Student: How does a small protein grip a site that mixes exposed strand backbone, greasy side chains and charged groups? The target is copper resistance protein CopC from a Betaproteobacteria bacterium, and the binder is a 94-residue minibinder.

Target: MQVAAIALTPGIARAHAIVVAAQPAMNSTVLPGELEIRLDFNSRIDQKRSRLSLQRPDGGEVAVALAPGGASGVLAGRAQVAGEGRWKLRWQILSLDGHITRGEVSFSVSDGARAR

Starting binder: DSYPYFAMYFEDGNLILEWSRAGVIRFTIPVADLYDVLADEDDGKYEFEGDENYIRLYYDPDDGVFRLYFRADGFVQELDFTKAELRALLAEAQ

Tutor: It has to replace the water around polar groups with suitable partners while burying nonpolar surface. All structures and outcomes here are computed, with no experiment behind them. Each mutant is compared with the template, the best design so far.

Student: Binder loop residue D73 forms a salt bridge with target R86, and its backbone hydrogen-bonds to target N27. What does D73P do?

Tutor: Computed binding goes up, and this becomes the template. The salt bridge goes, the N27 bond stays, and contacts elsewhere rearrange, with binder W19 and F75 reaching target I18 and V19, respectively. Proline may hold the loop in a useful shape.

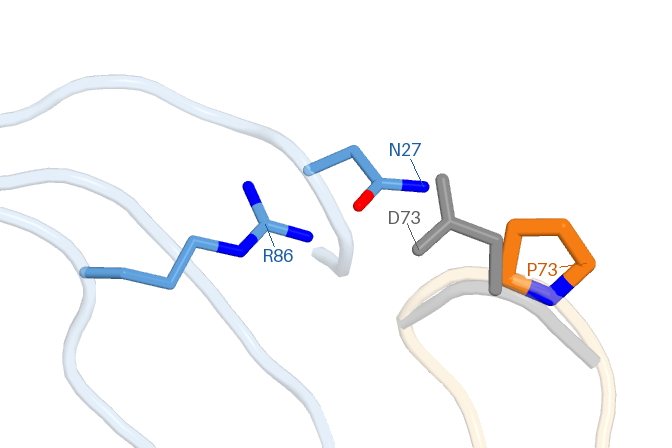
D73P beside target N27 and R86, with the old side chain gray, the new one orange and target residues blue. Throughout, dashed lines are the polar contacts of just the one model drawn; the text goes by what most predictions agree on, which may be fewer bonds.

Student: Binder R67, on strand 6, sits near the similarly charged target R102. What about R67V?

Tutor: Predicted affinity is about the same, so the template stays. Valine makes no lasting target contact, and any repulsion it relieves is probably minor.

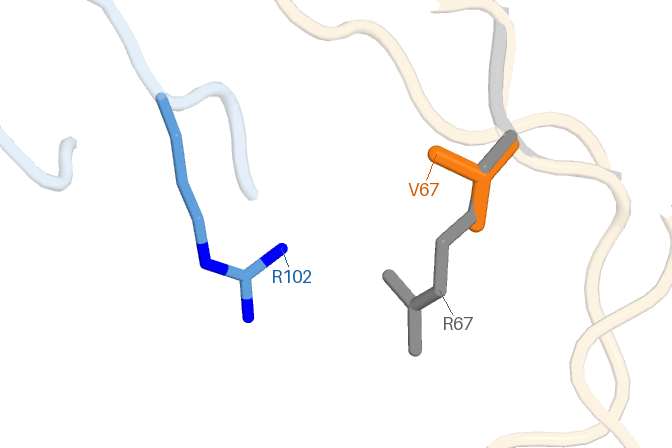
R67V near target R102.

Student: Binder loop residue Y3 now has no stable contact, while E85 on helix 2 touches target I12 and H99, hydrogen-bonding to the latter. And Y3N with E85D?

Tutor: The pair is expected to enhance affinity, and both enter the template. N3 stays unengaged, D85 keeps the I12 contact and H99 bond, and binder D80 gains a backbone bond with target I100. The shorter acid may let the strands settle together, but neither mutation is tested alone.

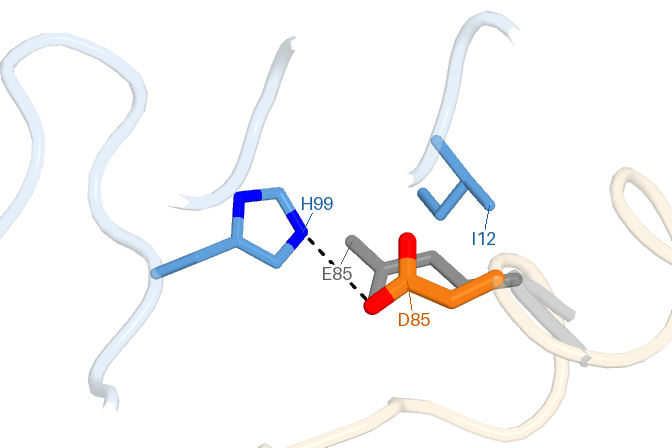
E85D with target I12 and H99.

Student: Binder W19, on strand 2, rests against target I18 and V19 and hydrogen-bonds to the V19 backbone. How does W19F fare?

Tutor: The modelled interaction gets weaker. Phenylalanine only grazes V19, probably because it lacks both the reach and the NH donor of the indole ring.

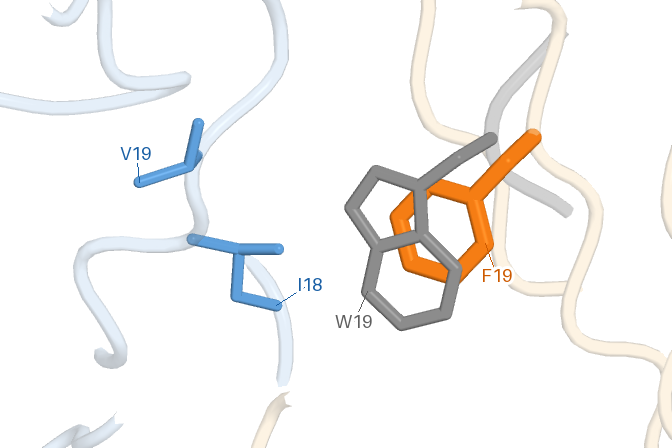
W19F with target I18 and V19.

Student: What about S2N, at a binder loop position with no regular target contact?

Tutor: Computed binding is essentially unchanged. Asparagine finds no partner either, and the template keeps serine.

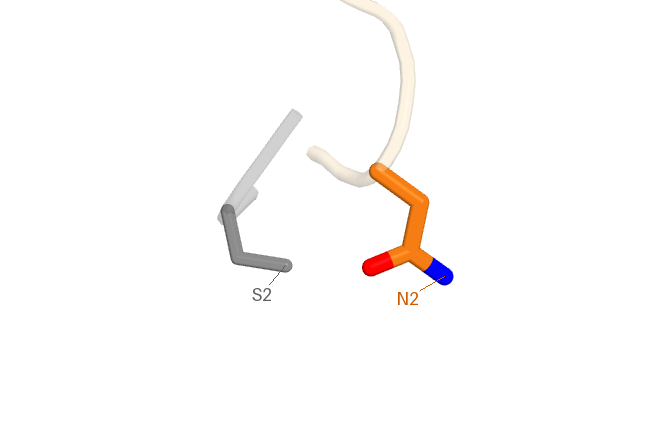
S2N, with the old binder laid onto the new pose and no target residue close enough to draw.

Student: Binder L89, on helix 2, lies against target P10 and I12. What happens with L89I?

Tutor: It is expected to be a weaker binder. Isoleucine keeps I12 but loses P10, suggesting that shape matters here as well as greasiness.

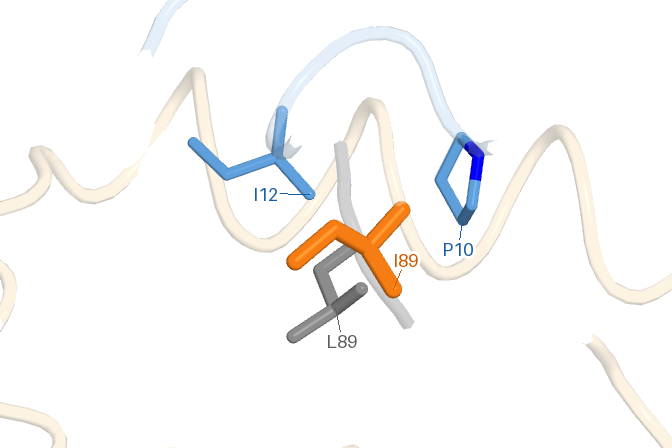
L89I with target P10 and I12.

Student: Suppose S2N comes with A7G on binder strand 1, where neither original residue steadily touches the target?

Tutor: Computed binding goes down. Neither replacement engages, and binder M8 loses target P10. Since S2N alone is neutral, glycine is the likelier cause, perhaps by loosening the strand.

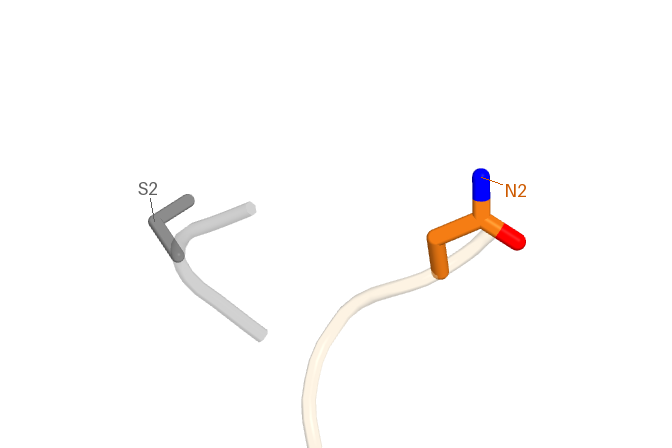
S2N, with the old binder overlaid on the new pose and no target residue within drawing range.

Student: Binder loop residue P4 touches target V20. What does P4I give?

Tutor: It is expected to reduce affinity, although isoleucine touches both V20 and A21 of the target. The contacts don't explain this result.

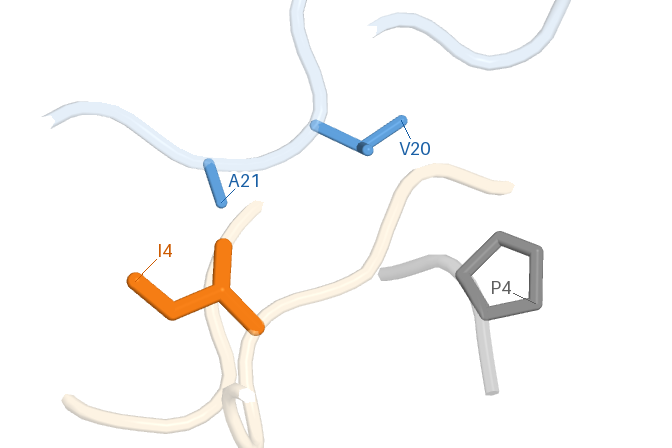
P4I by target V20 and A21, with the old binder laid onto the new pose.

Student: Binder loop residue G74 pairs its backbone with that of target S106. And G74T?

Tutor: The modelled interaction gets much weaker. Threonine merely brushes target M26 and V105, the S106 bond disappears, and binder P73 loses its bond to target N27. The loop probably needs glycine's small size or backbone freedom.

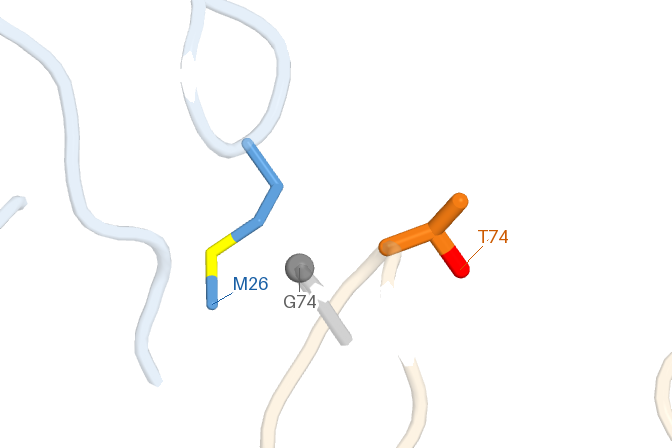
G74T near target M26, with the old binder laid onto the new pose.

Student: Binder F6 on strand 1 contacts target I18, and I25 on strand 3 contacts target M26. What about F6Y with I25T?

Tutor: Computed binding drops. Y6 keeps I18, but T25 lets go of M26, and binder W19 loses its packing against target I18 and V19. Added polarity may suit this greasy patch poorly, though either mutation could be responsible.

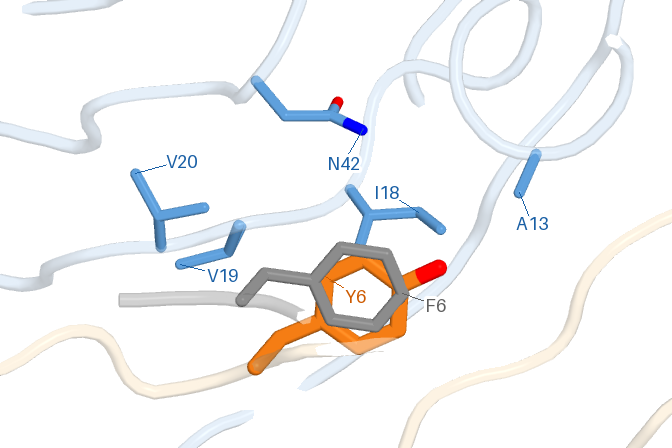
F6Y among target A13, I18, V19, V20 and N42.

Student: Binder D80, on strand 7, makes backbone bonds to target H16 and I100 and a salt bridge with R102. Binder D85 meets target I12 and H99. How does D80H with D85M do?

Tutor: This pair is expected to reduce affinity greatly. The pose shifts, H80 keeps the backbone bonds but trades the salt bridge for a hydrogen bond, and M85 touches H99 without bonding to it. Losing either acid could be the cause.

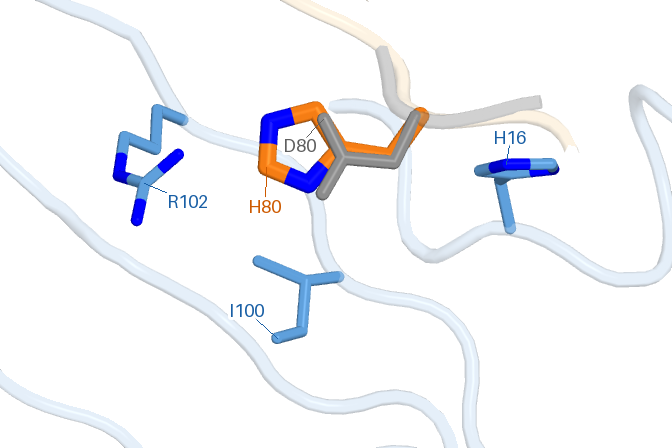
D80H with target H16, I100 and R102.

Student: Next door, binder F81 sits against target I12 and H16. What does F81Y do?

Tutor: Computed binding falls sharply. The binder shifts, tyrosine retains only H16, and binder M8 and W19 lose target P10 and I18, respectively. The added hydroxyl probably fits poorly here.

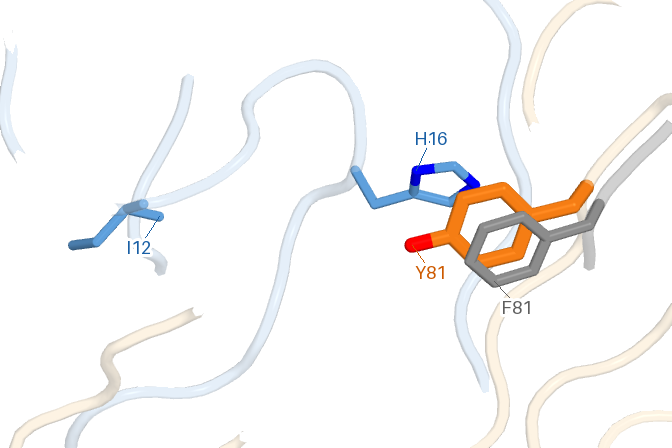
F81Y with target I12 and H16.

Student: Binder G74 bonds to target S106, while F75 on strand 7 covers target V19, M26 and V105. What about G74F with F75R?

Tutor: It is expected to be a far weaker binder. No reliable pose emerges, so new contacts are unknown. Crowding the loop and putting charge into a nonpolar patch are both plausible causes.

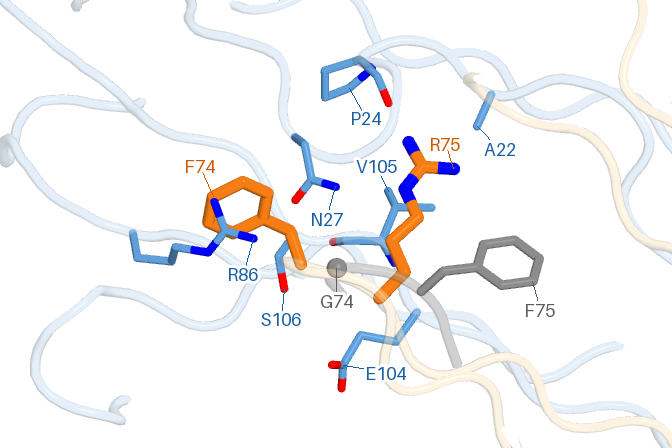
G74F and F75R laid onto the earlier design's pose, near target residues including N27, V105 and S106.

Student: Binder A7 has no regular partner, while L89 leans on target P10 and I12. What comes of A7N with L89R?

Tutor: Computed binding goes down steeply. In a shifted pose, N7 only skims target N42, and R89 leaves P10 and I12 for a faint touch on target R14 and A15. Binder M8 also loses target P10 and A13. Arginine is probably a poor substitute on that nonpolar surface, though A7N may contribute.

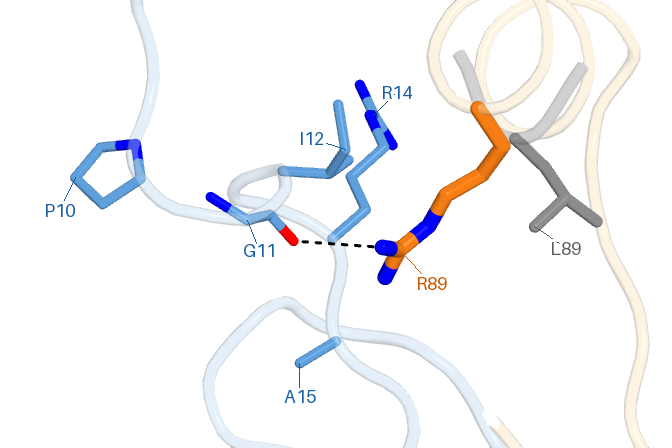
L89R among target P10, G11, I12, R14 and A15.

Student: Binder E78, on strand 7, holds target R102 through backbone pairing and a salt bridge, and F75 lies over target V19, M26 and V105. What if E78G accompanies F75Y?

Tutor: The modelled interaction gets far weaker, with no trustworthy pose to inspect. Glycine removes the charge and may loosen the strand, while tyrosine adds polarity, but their effects can't be separated.

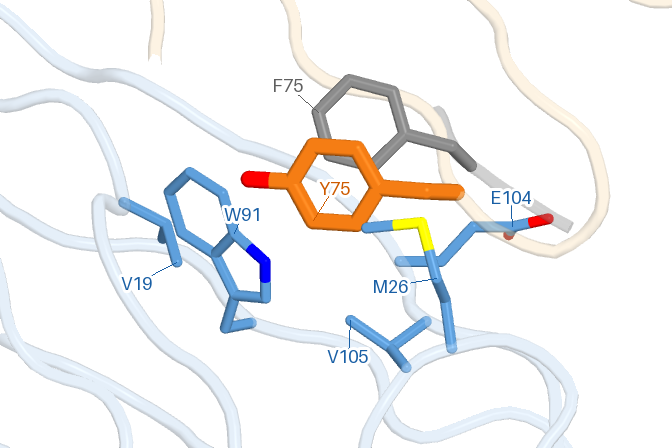
F75Y with target V19, M26, W91, E104 and V105.

Student: Binder R67 and E78 both face target R102, one as a like charge and the other as a salt-bridge partner. How about R67S with E78A?

Tutor: This mutant is expected to be a much weaker binder. S67 hydrogen-bonds to R102 and A78 keeps the backbone pairing, but the salt bridge is gone. Since R67V changes little, the missing glutamate is the likelier cause, although neither of these mutations appears alone.

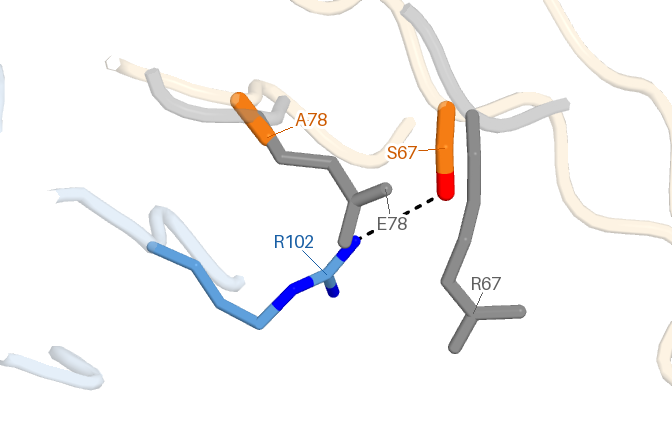
E78A and R67S beside target R102.

Student: Binder P73 bonds to target N27 through its backbone. What does P73L do?

Tutor: It is expected to reduce affinity by a wide margin. Leucine keeps the N27 bond, but among other rearrangements binder W19 loses target I18 and binder I25 loses target M26. With both aspartate and leucine behind proline, the benefit probably comes from its constrained backbone more than from removing a charge.

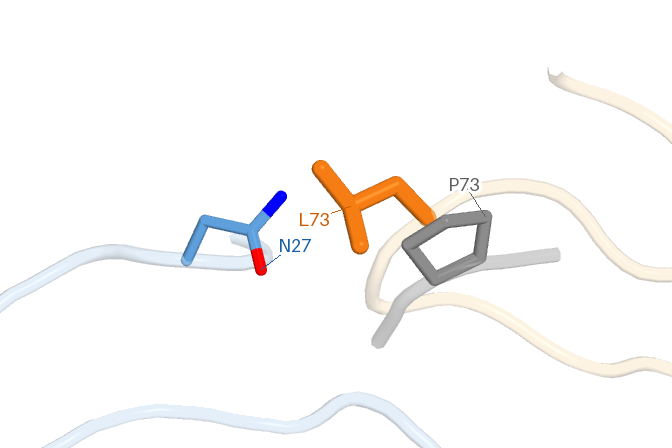
P73L next to target N27.

Student: Which design comes out best overall?

Tutor: The template carrying Y3N, D73P and E85D. Its computed binding is far above that of the start, and its interface is predicted with confidence.

Final binder: DSNPYFAMYFEDGNLILEWSRAGVIRFTIPVADLYDVLADEDDGKYEFEGDENYIRLYYDPDDGVFRLYFRAPGFVQELDFTKADLRALLAEAQ

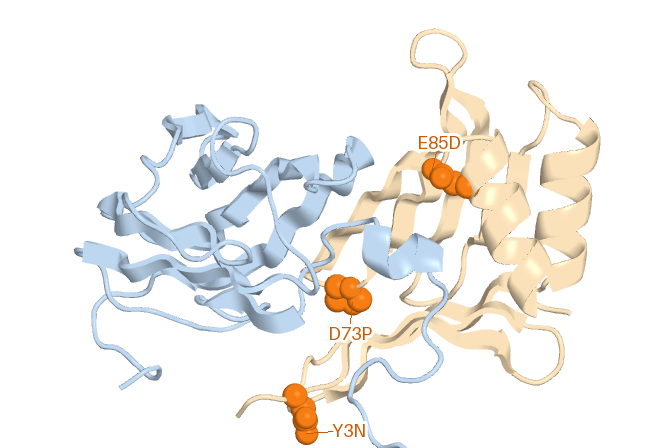
The final complex, with the target pale blue, the binder pale orange and side chains that differ from the start as orange spheres.

Student: So what does this target want from a binder?

Tutor: The predictions favor a strand and adjoining loop that pair with the target's backbone, with binder G74, V76, E78 and D80 facing target S106, E104, R102 and I100. The loop does best with proline at 73 and glycine at 74. Acids at binder 78 and 80 meet target R102, and an aspartate at 85 bonds to target H99, though the evidence for these comes from paired mutations.

Around that strand, the predictions favor closely fitted nonpolar side chains. Binder W19 covers target I18 and V19, F75 covers target V19, M26 and V105, F81 meets target I12 and H16, and L89 meets target P10 and I12. Binder P4, F6, M8 and I25 extend that surface, while positions 2 and 67 tolerate the single changes tried.

The models argue against adding a bulky side chain at 74, removing those acids, putting glycine into the strands, or bringing hydroxyls and charges onto the greasy patches. Even swaps as conservative as W19F, L89I and F81Y lower predicted affinity, so each side chain needs the shape of its site as well as the chemistry.